The target is a bacterial integrase: MSTISKGDLQFTYSWTAIRGDDPRLTGKPDDVLLNRHEGYEVLPFINSFCSRHNFGGAQATKAHALKAERLIRNQLPSNIRSRQHVSEWLVKYWGTYQ

The starting binder is a nanobody, numbered sequentially along its chain: QVQLQESGGGLVQAGGSLRLSCKASGITFSSAIMTWYRQAPGKERELVALILGENFTNTVDSVKGRFTISRDNVQNTVYLEMNNLKPEDTAVYYCNAFLFSSYRDYWGQGTQVTVSS

The predicted pose of the binder on its target:
């Protein structure tokens, strides 16, 4: 289980409530842009990314979710913006950065 | 159109080795999560190993040190090197690709590995 909570996050975010249904909670992270400064978007995104892909059958750890957070904050190019492209980027470069 | 084709299975004696191959087409290989699974008769399909991007791999504890997953980005092929095989490794081995563009898993048809004592 790779679930982390708001209190586990390593960086400062805005926490703006989103009115109505939130498509980030319905699974597919394809065309919707990821606001990497919004905690209500980043937290479920990294939890879902790590949960979905359990990293080889080993228990996904909080460390995997925190790594995803660091990569998004510190390494992700600013022109990689859709949830699909962020996910693809994370997979491509997972072994490249700590 | 995504297609996955496994090969390299067969019959081998305990202690032996095999190399499985999975050739992928119709995908952006470097952005896919490539995984080997296996299913023994009467058992559920289980994850064996995965590879993320170019250089992150992981294997389950039961095969750690014996199986190695790798990839060839020029050939769009994922490999499973299986050493020191045991009868309990007998299963159909399946290649899986997960694509974020479709948010779907794609499966090959499987290749049989049989390890005799």
């Amino acid at each position: 289980m790779s679930t982390i909570s708001k209190g586990d996050l390593q960086f400062t975010y805005s926490w703006t409530a989103i009115r109505g249904d939130d498509p980030r909670l319905t699974g597919k992270p394809d065309d919707v842009l990821l606001n990497r400064h919004e905690g209500y978007e980043v937290l479920p995104f990294i939890n879902s990314f790590c949960s979905r892909h359990n990293f080889g059958g080993a228990q996904a750890t909080k460390a995997h979710a925190l790594k995803a957070e660091r990569l998004i904050r510190n390494q992700l190019p600013s022109n990689i913006r859709s949830r699909q492209h962020v996910s693809e980027w994370l997979v491509k470069y997972w072994g490249t950065y700590q | 159109q995504v297609q996955l084709q496994e090969s390299g299975g067969g019959l081998v004696q305990a202690g032996g080795s095999l190399r499985l191959s999975c050739k992928a087409s119709g995908i952006t290989f470097s952005s896919a999560i490539m995984t080997w699974y296996r299913q023994a008769p009467g058992k559920e399909r289980e994850l064996v190993a995965l590879i993320l991007g170019e250089n992150f791999t992981n294997t389950v504890d039961s095969v750690k040190g014996r199986f190695t997953i790798s990839r060839d980005n020029v050939q769009n092929t994922v490999y499973l090197e299986m050493n020191n095989l045991k009868p309990e490794d007998t299963a159909v081995y399946y290649c899986n690709a997960f694509l974020f563009s479709s948010y779907r898993d794609y499966w090959g048809q499987g290749t049989q590995v049989t390890v005799s004592s």

Every structure and binding outcome here is predicted by computation rather than measured.

## Design 1: position 101

Binder Ser101 only grazes target Gln84 and Glu88. Does changing serine 101 to aspartate lower predicted binding?

Yes, sharply, and the binder has no reliable placement. A negative charge near target Glu88 may be repelled.

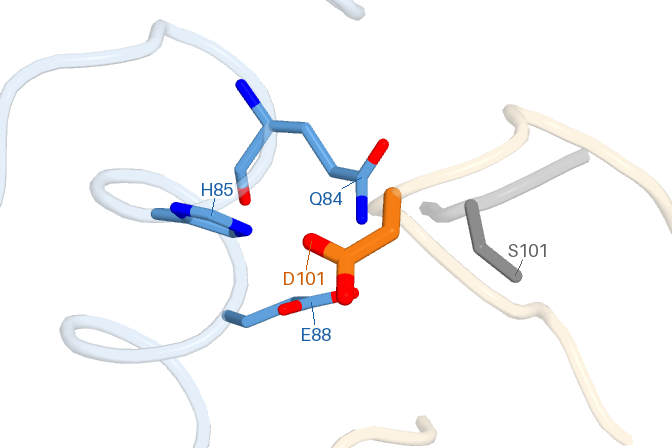
Serine 101 to aspartate, overlaid on the earlier pose, with the old side chain gray, the new orange, and target Gln84, His85 and Glu88 blue. These views use one predicted model apiece and draw its polar contacts as dashes; the text follows the consensus of the predictions, so the two can differ.

## Design 2: positions 55 and 103

Binder Asn55 rests on target Gly95, and binder Tyr103 on target Lys28 and Pro29. Which way does affinity move with asparagine 55 to arginine plus tyrosine 103 to tryptophan?

Far downward, the prediction says, with the pose uncertain. Either larger side chain might crowd the interface.

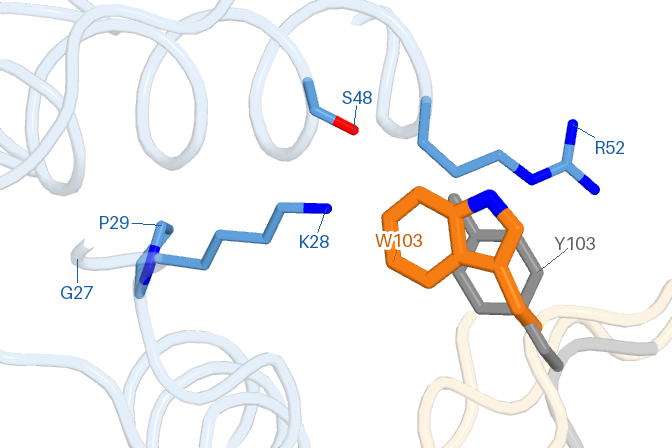
Tyrosine 103 to tryptophan, beside target Lys28, Pro29 and Arg52.

## Design 3: position 52

Binder Leu52 sits against target Phe55, Val91 and Trp94. Is leucine 52 to isoleucine better, worse or the same as the running best?

Worse for predicted binding. Isoleucine keeps those partners, while binder Phe56 gains target His64 and binder Asn55 loses target Gly95. Branching nearer the backbone may fit this hydrophobic patch less well.

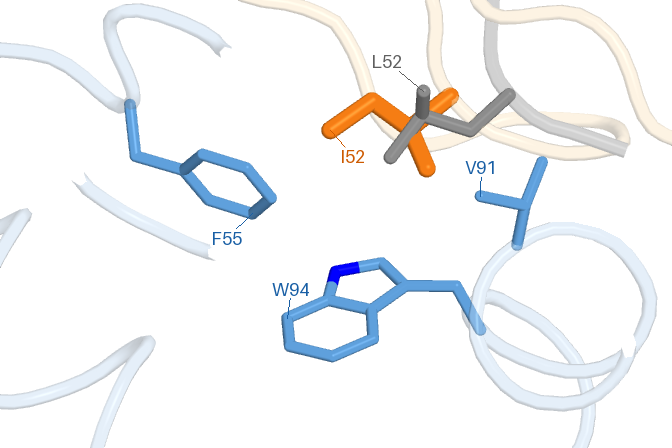
Leucine 52 to isoleucine, among target Phe55, Val91 and Trp94.

## Design 4: positions 52 and 53

Next to binder Leu52 and its hydrophobic contacts, Gly53 shares a backbone hydrogen bond with target Val91. Gain, loss or no change from leucine 52 to aspartate plus glycine 53 to leucine?

A large predicted loss, with no dependable pose. Burying a charge or crowding the backbone bond could each be responsible.

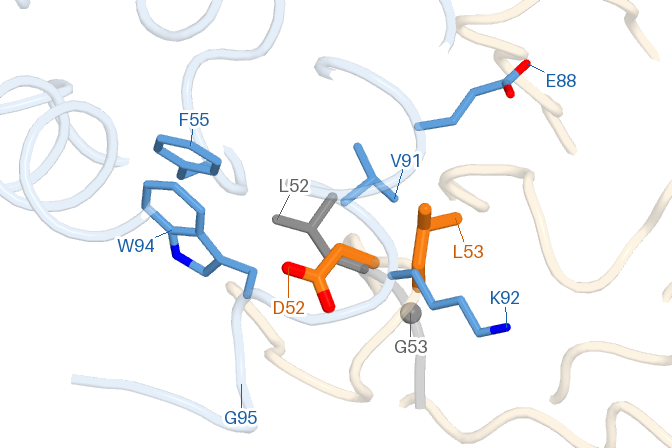
Leucine 52 to aspartate and glycine 53 to leucine, overlaid on the earlier pose near target Phe55, Val91 and Trp94.

## Design 5: positions 30 and 31

Binder Ser30 skims target Val91 and Lys92, and binder Ser31 meets target Glu88. What's the verdict on serine 30 to phenylalanine with serine 31 to tryptophan?

Predicted binding hardly changes, so neither is kept. The phenylalanine lies against target Lys92 and the tryptophan against Glu88, charged partners that may offer aromatic rings little.

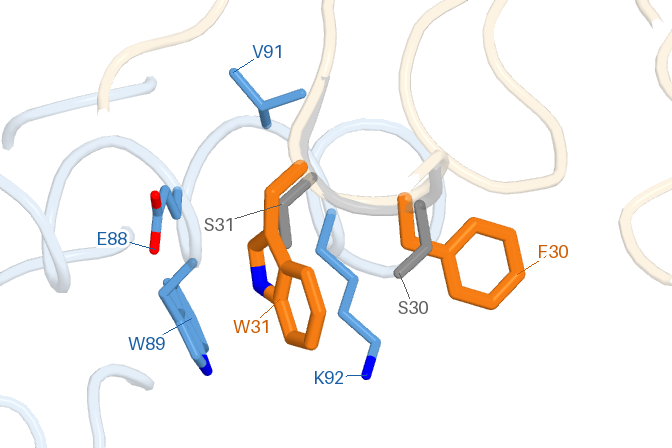
Serine 30 to phenylalanine and serine 31 to tryptophan, near target Glu88 and Lys92.

## Design 6: position 103

Binder Tyr103 leans on target Lys28 and Pro29. What does tyrosine 103 to phenylalanine do to affinity?

Computed affinity decreases. The ring leaves those partners and only brushes target Arg52, although binder Leu47 gains target Gly57. The hydroxyl may help position the ring.

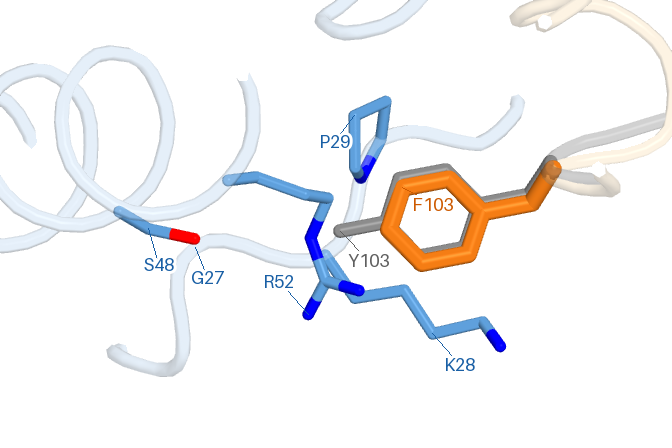
Tyrosine 103 to phenylalanine, with target Lys28, Pro29 and Arg52.

## Design 7: positions 31 and 33

Binder Ser31 contacts target Glu88, and binder Ile33 contacts target His53 and Val91. Does binding drop with serine 31 to alanine plus isoleucine 33 to valine?

Yes, predicted binding drops, and the pose is unclear. Trimming either side chain may sacrifice useful contact.

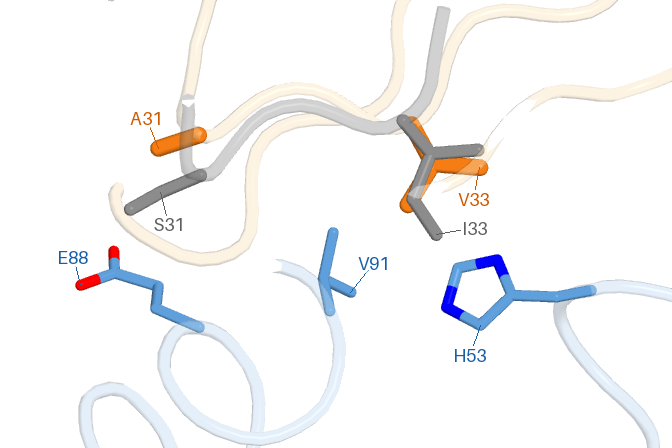
Serine 31 to alanine and isoleucine 33 to valine, near target His53, Glu88 and Val91.

## Design 8: positions 53 and 54

Binder Gly53 bonds to the backbone of target Val91, while binder Glu54 scarcely reaches target Lys92. Where do glycine 53 to asparagine and glutamate 54 to aspartate send affinity?

Steeply downward in the prediction, leaving no trustworthy pose. As in design 4, position 53 may lack room for a side chain, though neither design isolates it.

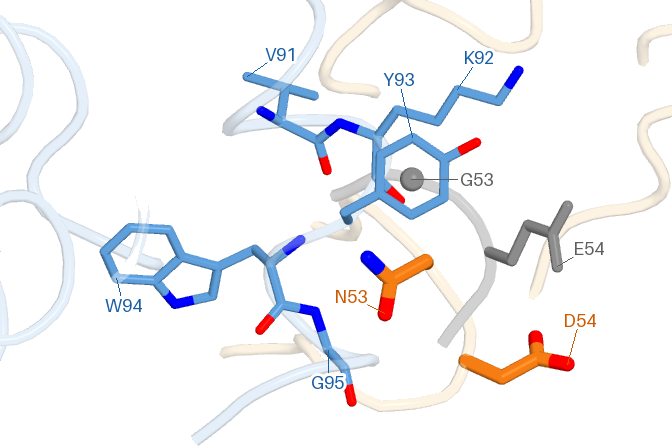
Glycine 53 to asparagine and glutamate 54 to aspartate, overlaid on the earlier pose near target Val91 and Lys92.

## Design 9: positions 52 and 55

Binder Leu52 touches target Phe55, Val91 and Trp94, and binder Asn55 touches target Gly95. How does leucine 52 to tyrosine with asparagine 55 to serine compare with the running best?

Modelled binding is far worse, and the placement is doubtful. Tyrosine may be too large here, though the serine could contribute.

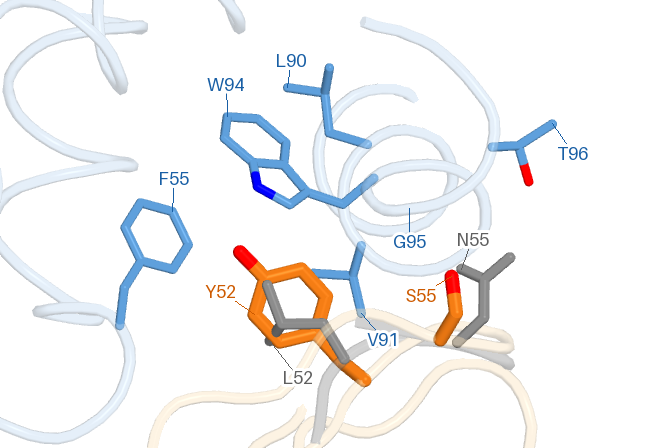
Leucine 52 to tyrosine and asparagine 55 to serine, overlaid on the earlier pose near target Phe55, Trp94 and Gly95.

## Design 10: position 56

Binder Phe56 lies against target Phe55 and Trp94. Gain, loss or no change from phenylalanine 56 to tyrosine?

A predicted gain, making this the running best. The ring stays on target Trp94 and adds a hydrogen bond to target His64, while binder Leu47 picks up target Gly57. The hydroxyl probably helps by adding a polar contact to aromatic packing.

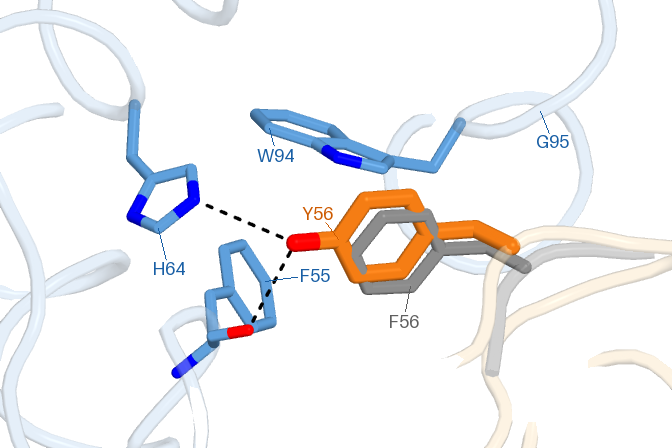
Phenylalanine 56 to tyrosine, with target Phe55, His64 and Trp94.

## Design 11: positions 54 and 100

Binder Glu54 grazes target Lys92, and binder Phe100 nestles among target Phe49, His53, Ser87, Glu88 and Val91. What's the verdict on glutamate 54 to glycine plus phenylalanine 100 to tyrosine?

Favorable: predicted binding strengthens, and both carry forward. The tyrosine keeps the old partners, reaches target Pro29 and hydrogen-bonds to target His53. The glycine lightly touches target Lys92, Gly95 and Thr96.

Binder Gly53 gains a backbone hydrogen bond with target Gly95, and binder Tyr56 and Asn58 settle against target Phe55. Binder Leu47 and Asn55 lose target Gly57 and Gly95, respectively. The new hydroxyl, a more flexible loop, or both may explain the improvement.

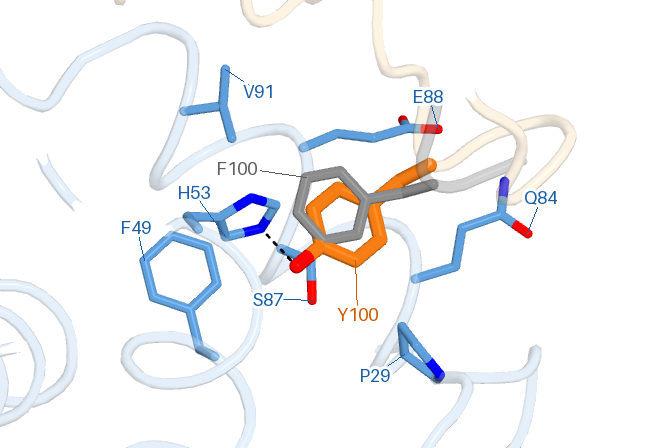
Phenylalanine 100 to tyrosine, among target Pro29, Phe49, His53 and Val91.

## Design 12: positions 50 and 56

Binder Leu50 contacts target Phe55 and Gly56, and binder Tyr56 contacts target Phe55 and Trp94. How do leucine 50 to phenylalanine and tyrosine 56 to methionine affect affinity?

Expected affinity falls greatly, and no convincing pose emerges. Added bulk at 50 or the missing ring at 56 could spoil the fit around target Phe55.

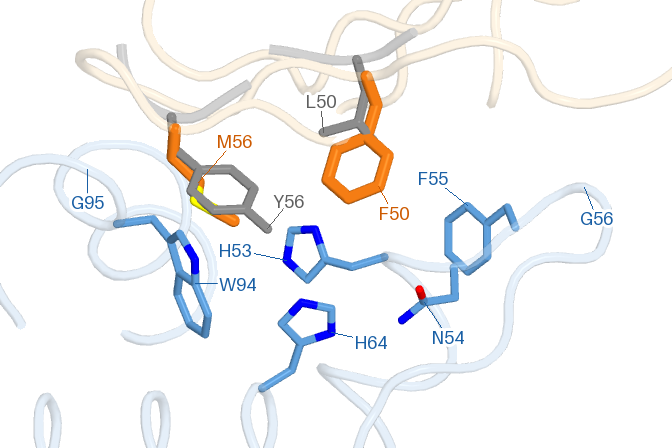
Leucine 50 to phenylalanine and tyrosine 56 to methionine, near target Phe55, Gly56 and Trp94.

## Design 13: positions 30 and 50

Binder Ser30 brushes target Lys92, while binder Leu50 rests on target Phe55 and Gly56. Does binding drop with serine 30 to glutamine plus leucine 50 to isoleucine?

No, predicted binding climbs, and both substitutions join the running best. The glutamine still only brushes target Lys92, and the isoleucine retains just target Phe55, against which binder Asn58 no longer packs. These contacts do not explain the gain.

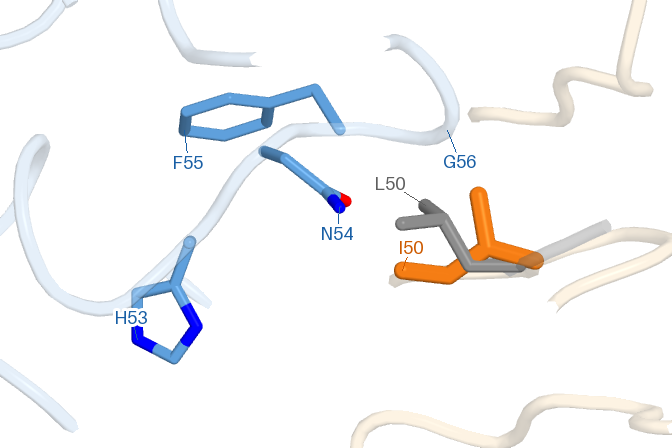
Leucine 50 to isoleucine, beside target Phe55 and Gly56.

## Design 14: positions 55 and 100

Binder Asn55 now has no consistent partner, while binder Tyr100 fills its pocket and bonds to target His53. Which way do asparagine 55 to serine and tyrosine 100 to serine shift affinity?

Predicted affinity plunges, and the pose is unresolved. Losing the ring probably empties the pocket, although the same substitution at 55 also appears in design 9 and may share responsibility.

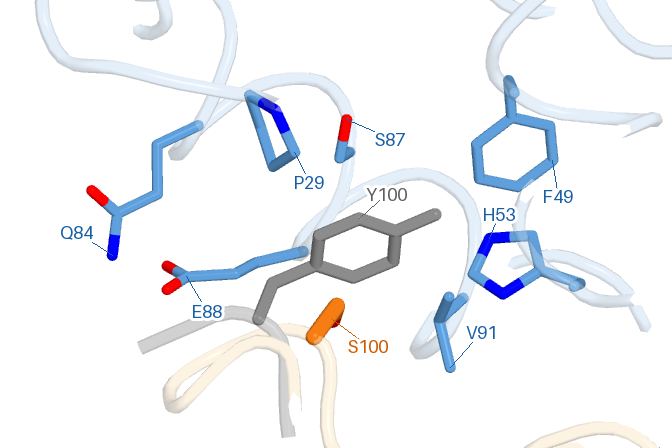
Tyrosine 100 to serine, among target Phe49, His53 and Val91.

## Design 15: position 103

Binder Tyr103 still rests on target Lys28 and Pro29. Is tyrosine 103 to glutamate better, worse or the same?

Worse for computed binding. Glutamate makes only glancing contact with target Arg52, and binder Tyr100 loses target Pro29. A nearby opposite charge apparently cannot replace the ring's packing.

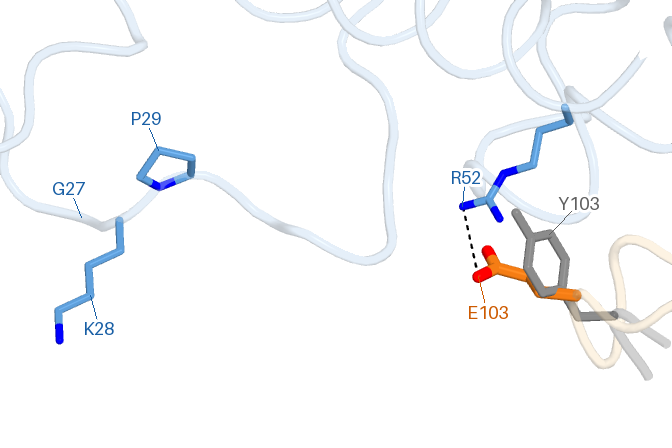
Tyrosine 103 to glutamate, with target Lys28, Pro29 and Arg52.

## Design 16: positions 54 and 59

Binder Gly54 now shares a backbone hydrogen bond with target Lys92, and binder Thr59 skims target Gly56. Gain, loss or no change from glycine 54 to methionine plus threonine 59 to serine?

A large predicted loss. Both new residues merely graze those partners. Binder Asn55 gains contact with target Gly95 and a hydrogen bond to Thr96, but the backbones of binder Gly53 and Ser101 lose their bonds to target Gly95 and Glu88, respectively. The loop may need glycine's flexibility, though that substitution is not tested alone.

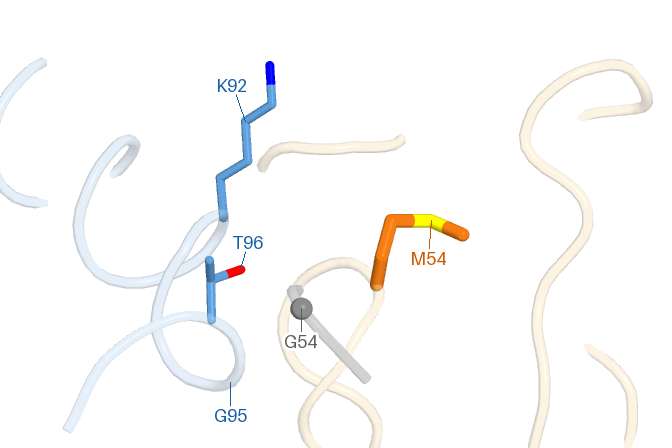
Glycine 54 to methionine, near target Lys92, Gly95 and Thr96.

## What the predictions favor

Design 13 is the overall best, with a confidently modelled interface and far better predicted binding than the start. It carries serine 30 to glutamine, leucine 50 to isoleucine, glutamate 54 to glycine, phenylalanine 56 to tyrosine and phenylalanine 100 to tyrosine.

Its sequence is: QVQLQESGGGLVQAGGSLRLSCKASGITFQSAIMTWYRQAPGKERELVAIILGGNYTNTVDSVKGRFTISRDNVQNTVYLEMNNLKPEDTAVYYCNAFLYSSYRDYWGQGTQVTVSS

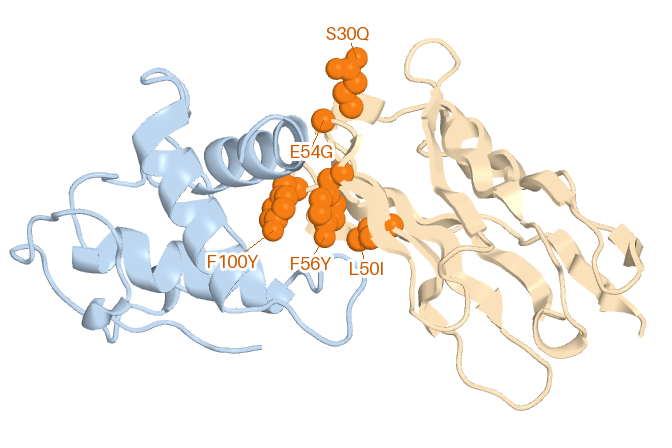
The whole complex, with the target pale blue, the binder pale orange and the substituted side chains as orange spheres.

The predictions favor tyrosine at binder positions 56, 100 and 103. Tyr56, whose benefit is shown by a lone substitution, covers target Phe55 and Trp94, and its final hydrogen bond goes to the backbone of target Phe55 rather than to His64. Binder Tyr100 fills the pocket around target His53, and binder Tyr103 holds target Lys28 and Pro29.

They also favor aliphatic side chains at binder Ile33, Ile50 and Leu52, with leucine preferred to isoleucine at 52, and glycines at 53 and 54, where the two backbones bond. Binder Phe98 contacts target Arg52 and His53, and binder Asp105 forms a salt bridge with that arginine, though neither is varied.

The designs predicted to bind more weakly argue against aspartate at binder position 101 and against replacing Tyr103. Less certainly, because the substitutions come in pairs, they discourage charge or bulk at 52, side chains at 53 and 54, and removing the rings at 56 and 100.